# Nanobody design against a Nitrospirota RNA-binding protein

Target, an RNA-binding protein from Nitrospirota: MCDLKAYVRKNGSEREELLLESVNQVRSEGDEVILRNLFGEEVRVRGLVREVSLVKSRLVVEQV

Starting nanobody, numbered sequentially along the chain: QVQLVESGGGLVRTGGSLRLSCAASGSDSGIGVAKWYRQAPGLQREWIATILNEEVISYASSVEGRFTGSRENEETVYLYLNNLEPEDTAVYYCEVIMRGGDEKYWGQGTQVTVSS

This is the structural model for those sequences.
């Protein structure tokens, strides 16, 4: 089963924090990225998607 | 060993308020992301809030506007429950991932009971 993990980091930082697992939807609305998982959790982050790796099953949002 | 303890539950009347605490001990790193869930008898667990920091906090629509999450410090996160209704009756659980880690820790829960 693909378990896509969404990490967040601050602009200019190397530190990533795991925010949400089992992500199945990623959208942009204005200056926000909206992440939704299989279990109905929906998290909004002001920022940009900087990395998507299907091989690593991860994505990174850089927070503004 | 990391230990996670929820507290602050209790019996309140409709319209009342409570402050729930989620406290981690046994780690040098502190709480990264904290998530609040609740489970009423006979129902599936329901996600209600995710708290990463002051800028990244999200709520389920069923509680938005009434519940507020905040971080007290590196080891403690709060959930303020306001304008409580009988349907908010549940055991409330905190799930955390420690800073820089990927393991989930889960407490025993704290009971919230809202009477008419």
């Amino acid at each position: 089963m693909c378990d896509l993990k969404a990490y967040v980091r601050k602009n200019g930082s190397e530190r990533e924090e795991l925010l949400l697992e089992s992500v199945n939807q990623v959208r942009s609305e204005g200056d926000e990225v909206i992440l939704r998982n299989l279990f109905g959790e929906e998290v909004r982050v002001r920022g940009l998607v900087r990395e998507v790796s299907l091989v690593k099953s991860r994505l990174v949002v850089e927070q503004v | 060993q990391v230990q996670l303890v929820e507290s602050g539950g209790g019996l309140v009347r409709t319209g009342g308020s409570l402050r729930l605490s989620c406290a981690a001990s046994g780690s040098d790193s502190g709480i990264g992301v904290a998530k609040w869930y609740r489970q009423a008898p006979g129902l599936q667990r329901e996600w209600i809030a995710t708290i990463l920091n002051e800028e990244v906090i999200s709520y389920a629509s069923s509680v938005e506007g009434r519940f507020t999450g905040s971080r007290e410090n590196e080891e403690t996160v709060y959930l303020y429950l306001n304008n409580l209704e009988p349907e908010d009756t549940a055991v409330y659980y905190c799930e955390v991932i420690m800073r820089g880690g990927d393991e989930k820790y889960w407490g025993q829960g704290t009971q919230v009971t809202v009477s008419s």

All structures and binding outcomes here are computed predictions, not measurements.

## 1. Glu55Asp + Ile97Pro

In the binder's CDR2, Glu55 forms a salt bridge with target Lys10 and a hydrogen bond with Gln63; in CDR3, Ile97 rests against target Leu18. The mutant should bind less avidly than the running best, the starting design. Asp55 only grazes Gln63, and Pro97 only grazes Leu18. Shorter reach may be responsible, though proline also constrains the backbone.

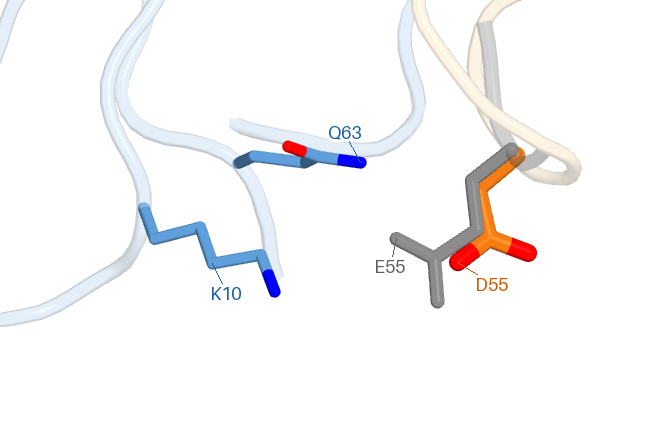
Glu55Asp near target Lys10 and Gln63, with the old side chain gray, the new one orange and target residues blue. Only one of the repeated predictions is pictured each time, with dashes for its possible hydrogen bonds; only those that persist from model to model count as bonds in the text.

## 2. Thr50Trp + Val56Phe

In CDR2, Thr50 hydrogen-bonds to target Glu41 and touches Val43, while Val56 lies against target Leu19 and Val45. Applied to the running best, the pair is predicted to strongly disfavor binding. No reliable complex emerges, perhaps because the rings are too bulky to fit against the target's strands.

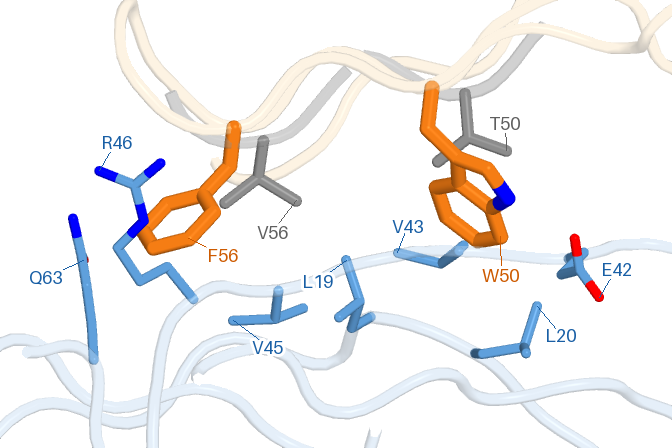
Thr50Trp and Val56Phe near target Leu19, Val43 and Val45.

## 3. Leu52Pro + Asp102Asn

CDR2's Leu52 contacts target Val8, Glu17 and Leu19, and CDR3's Asp102 brushes target Leu18. I'd call this a heavy loser for predicted binding. The binder cannot be placed with confidence. Proline may distort CDR2, but the lost charge at 102 could also matter.

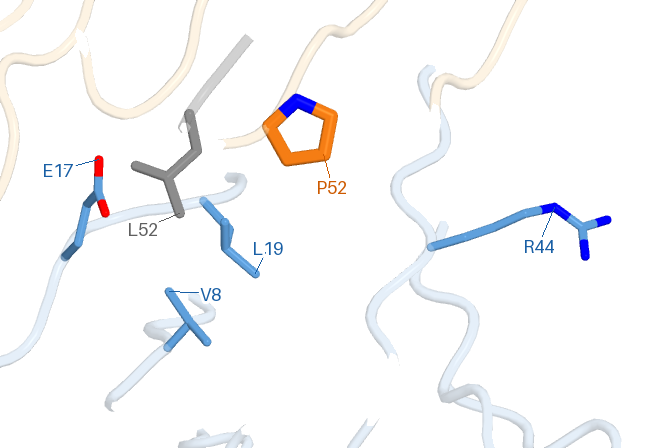
Leu52Pro near target Val8, Glu17 and Leu19.

## 4. Glu55Gly + Ser58Thr

Glu55 engages target Lys10 and Gln63. Ser58, also in CDR2, touches target Val43 and hydrogen-bonds to the backbone of Arg44. When both substitutions are introduced, modelled binding is essentially unchanged, and the running best stays. Gly55 gives up the polar contacts, while Thr58 keeps serine's and adds packing on target Glu42. Either the changes offset each other or Glu55 contributes little.

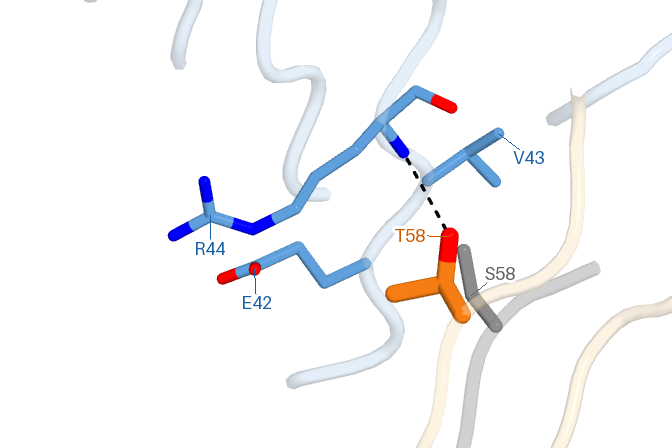
Ser58Thr near target Glu42, Val43 and Arg44.

## 5. Leu52Val + Val56Ala

Leu52 and Val56 together cover target Val8, Glu17, Leu19 and Val45. Our calculations indicate that this candidate disfavors complex formation. Val52 hardly reaches the target, Ala56 has no lasting contact, and the binder shifts. The smaller side chains probably leave this largely hydrophobic patch underfilled.

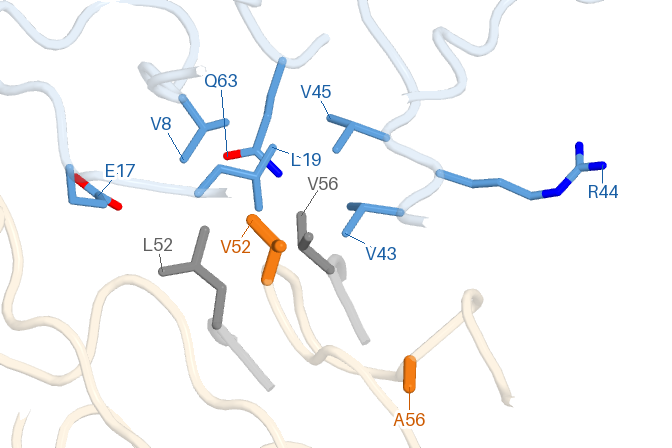
Leu52Val and Val56Ala near target Val8, Glu17, Leu19 and Val45.

## 6. Leu52Tyr + Glu55Asp

Leu52 sits on target Val8, Glu17 and Leu19, and Glu55 bonds with target Lys10 and Gln63. The mutant should bind less avidly than the running best. Tyr52 retains Val8 and Glu17, but Asp55 again misses Lys10, and binder Val56 leaves target Leu19. The ring may fit less well than leucine, though its effect is not isolated.

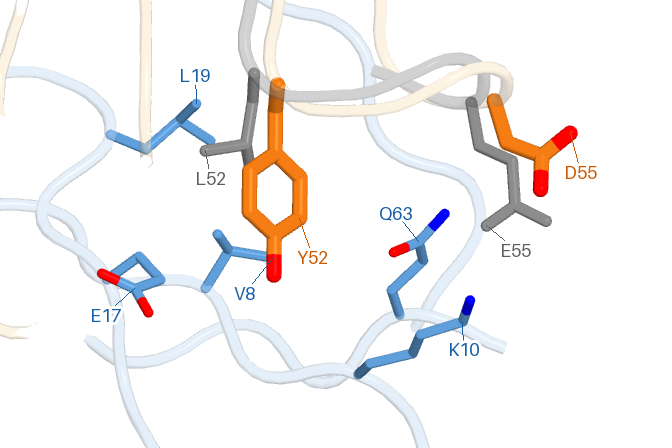
Leu52Tyr and Glu55Asp near target Val8, Lys10, Glu17, Leu19 and Gln63.

## 7. Ile97Arg + Asp102Glu

Both CDR3 residues meet target Leu18, Ile97 firmly and Asp102 lightly. Applied to the running best, the pair is predicted to favor binding, and it is carried forward. Arg97 keeps Leu18 and adds a salt bridge to target Glu21. Glu102 pairs with target Lys5, hydrogen-bonds to Tyr7 and lies against Tyr7 and Leu18. Longer side chains reaching opposite charges likely outweigh the loss of binder Glu55's salt bridge and of CDR2's contacts with target Leu19, which binder Val33 now covers.

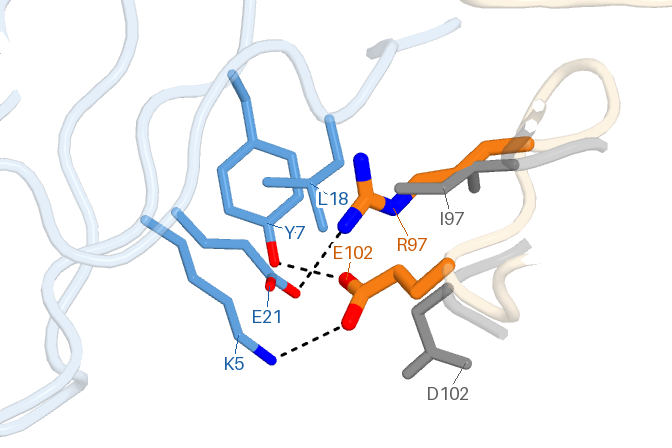
Ile97Arg and Asp102Glu near target Lys5, Tyr7, Leu18 and Glu21.

## 8. Val56Thr + Arg99His

Val56 touches target Val45, and CDR3's Arg99 now lies against the like-charged target Arg15. I'd call this a winner for predicted binding, making it the running best. Thr56, similar in shape to valine, keeps Val45 and takes over from binder Glu55 in hydrogen-bonding to target Gln63. His99 contacts target Arg15 and Glu17, hydrogen-bonding to the latter. Being mostly neutral, it probably also relieves charge repulsion.

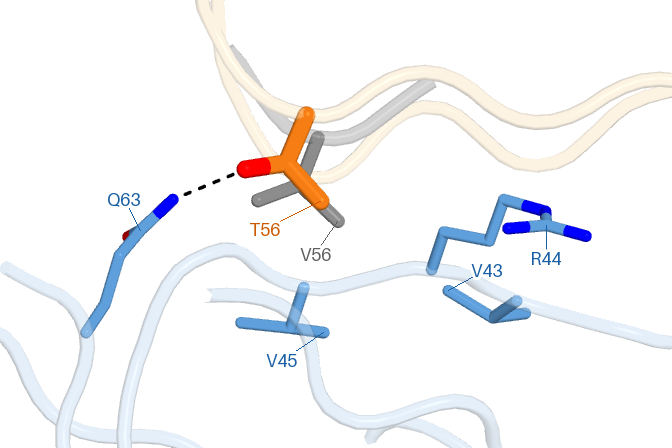
Val56Thr near target Val43, Arg44, Val45 and Gln63.

## 9. Ser58Glu + His99Tyr

Ser58 meets target Val43 and the Arg44 backbone, while His99 fits against target Arg15 and Glu17. When the pair is introduced, modelled binding is greatly weakened. With no dependable structure, the cause is uncertain. Both replacements are larger, and Glu58 would bring negative charge toward target Glu42.

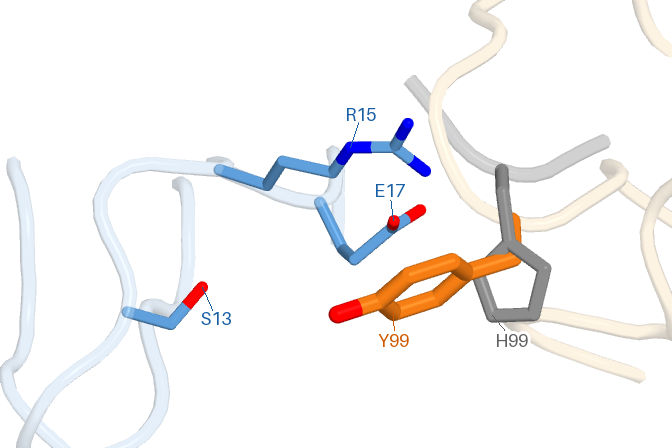
His99Tyr near target Ser13, Arg15 and Glu17.

## 10. Thr50Val + Glu102Phe

Thr50 hydrogen-bonds to target Glu41 and touches Val43; Glu102 engages target Lys5, Tyr7 and Leu18. Our calculations indicate that this candidate strongly disfavors complex formation. Both new residues keep the packing but lose the polar bonds, and binder Lys35 loses its hydrogen bond to target Leu19's backbone. Hydrophobic contact alone seems insufficient at one or both sites.

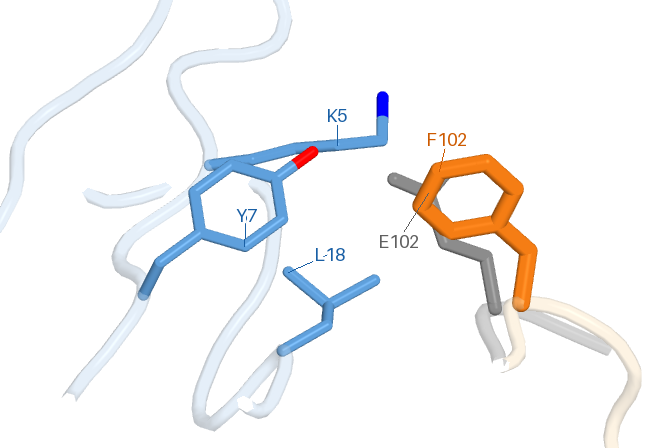
Glu102Phe near target Lys5, Tyr7 and Leu18.

## 11. His99Leu + Gly100Leu

His99 rests on target Arg15 and Glu17, and both its side chain and Gly100's backbone hydrogen-bond to Glu17. The mutant should bind far less avidly than the running best. No convincing binding mode appears. Leucines are plausibly poor partners for this charged surface, and replacing glycine may strain CDR3.

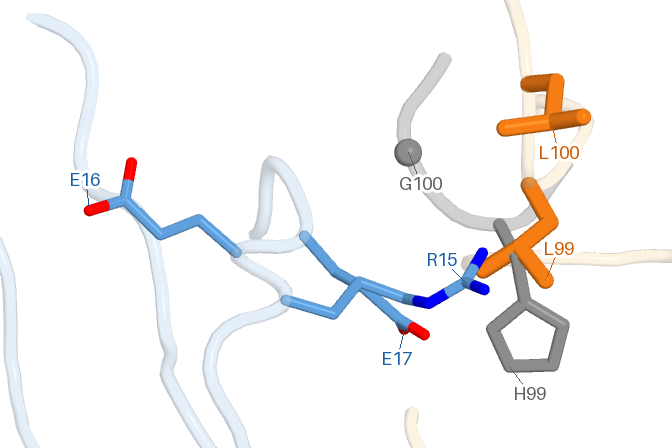
His99Leu and Gly100Leu near target Arg15, Glu16 and Glu17.

## 12. Leu52Met + Gly100Pro

Leu52 now touches target Val8 and Glu17, and Gly100 makes its backbone bond to Glu17. Applied to the running best, the pair is predicted to sharply disfavor binding. Met52 contacts target Val8 and Leu19, but Pro100 loses steady contact, and binder Thr56 leaves target Val45. Proline, which has no backbone NH to donate, is the likelier cause.

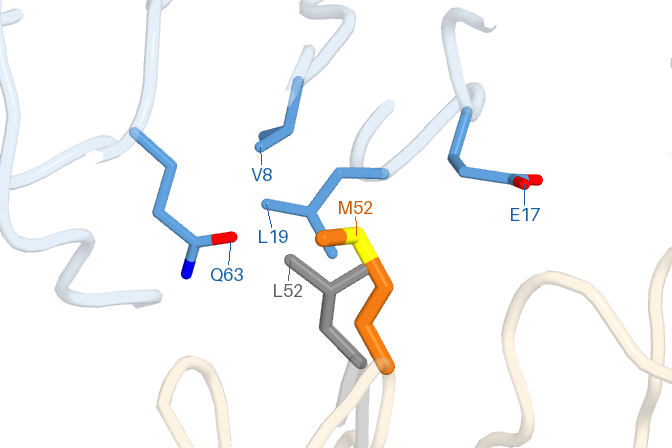
Leu52Met near target Val8, Glu17, Leu19 and Gln63.

## 13. Ser58Asn + Gly100Met

Ser58 touches target Val43 and bonds to the Arg44 backbone; Gly100 bonds to target Glu17. I'd call this a loser for predicted binding. Those contacts survive, and Met100 adds one with target Arg15, so local contacts do not explain the result. Elsewhere, binder Tyr37 replaces Trp47 and Thr50 in hydrogen-bonding to target Glu41, hinting at altered seating.

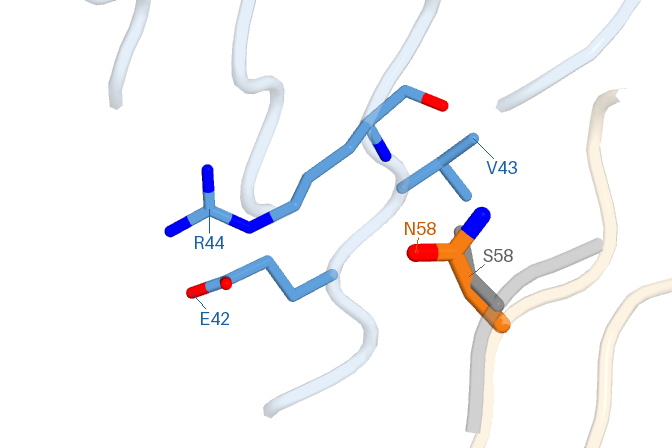
Ser58Asn near target Glu42, Val43 and Arg44.

## 14. Thr56Trp + Glu102Met

Thr56 contacts target Val45 and Gln63, while Glu102 engages target Lys5, Tyr7 and Leu18. When both substitutions are introduced, modelled binding is much weakened. Trp56 spreads over target Val8, Val45 and Gln63 without a hydrogen bond, and Met102 merely rests on Tyr7. Added bulk apparently cannot make up for the lost polar bonds.

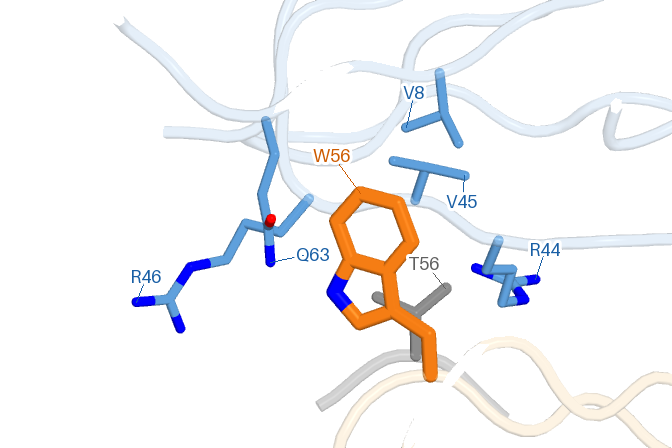
Thr56Trp near target Val8, Val45 and Gln63.

## 15. Val33Ser + His99Gly

CDR1's Val33 covers target Leu19, and His99 engages target Arg15 and Glu17. Our calculations indicate that this candidate disfavors complex formation. Ser33 trades its packing for a hydrogen bond to target Leu18's backbone, and Gly99 only skims Arg15 and Glu17. The new bond probably does not repay the lost side-chain contacts.

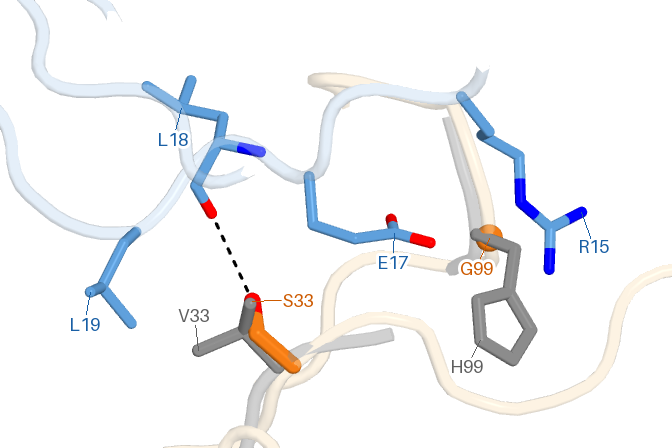
Val33Ser and His99Gly near target Arg15, Glu17, Leu18 and Leu19.

## 16. Asn53Asp + Gly101Ala

CDR2's Asn53 hydrogen-bonds to target Gln63, and CDR3's Gly101 brushes target Leu18. The mutant should bind more avidly than the running best, and it is kept. Asp53 preserves the hydrogen bond and adds a salt bridge to target Lys10, while Ala101 remains peripheral and binder Glu102 loses its Leu18 contact. The new charge pair is the likelier benefit, although neither substitution is tested alone.

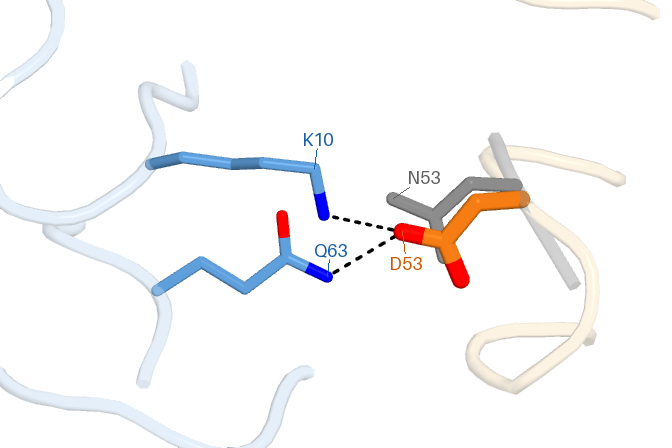
Asn53Asp near target Lys10 and Gln63.

## What the target wants

The best design overall carries Asn53Asp + Val56Thr + Ile97Arg + Arg99His + Gly101Ala + Asp102Glu. It is predicted to bind far better than the starting nanobody, with a confidently modelled interface.

Final sequence: QVQLVESGGGLVRTGGSLRLSCAASGSDSGIGVAKWYRQAPGLQREWIATILDEETISYASSVEGRFTGSRENEETVYLYLNNLEPEDTAVYYCEVRMHGAEEKYWGQGTQVTVSS

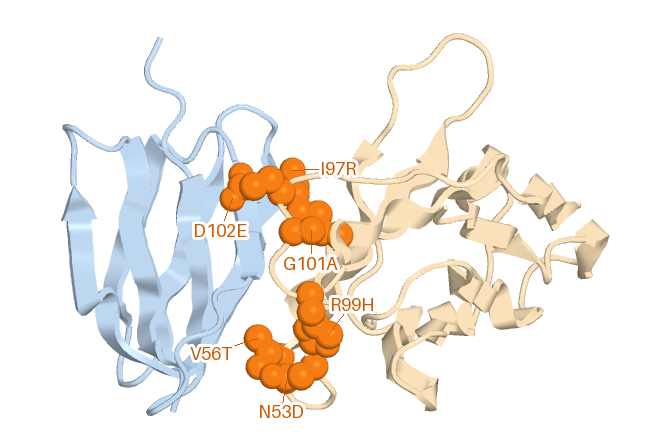
The final complex, with the target pale blue, the binder pale orange and side chains that differ from the start as orange spheres.

The predictions favor matched charges around modest hydrophobic contacts, although paired substitutions leave individual contributions uncertain. Binder Arg97 and Lys104 pair with target Glu21, and binder Lys35 with target Glu41. Acids suit binder positions 53 and 102, where aspartate reaches target Lys10 and glutamate reaches target Lys5 and Tyr7, respectively.

Binder Val33 and Leu52 supply aliphatic cover for target Leu19 and Val8, while framework Trp47 lies against target Glu41 and Glu42. Small hydroxyl-bearing side chains suit binder positions 50, 56 and 58, along target Val43 to Val45. Beside target Arg15 and Glu17, the predictions favor histidine at binder position 99 and glycine at 100.

On the binder, they argue against large aromatics at 50 and 56, proline at 52, 97 or 100, shrinking the hydrophobic side chains, and removing the acid at 102.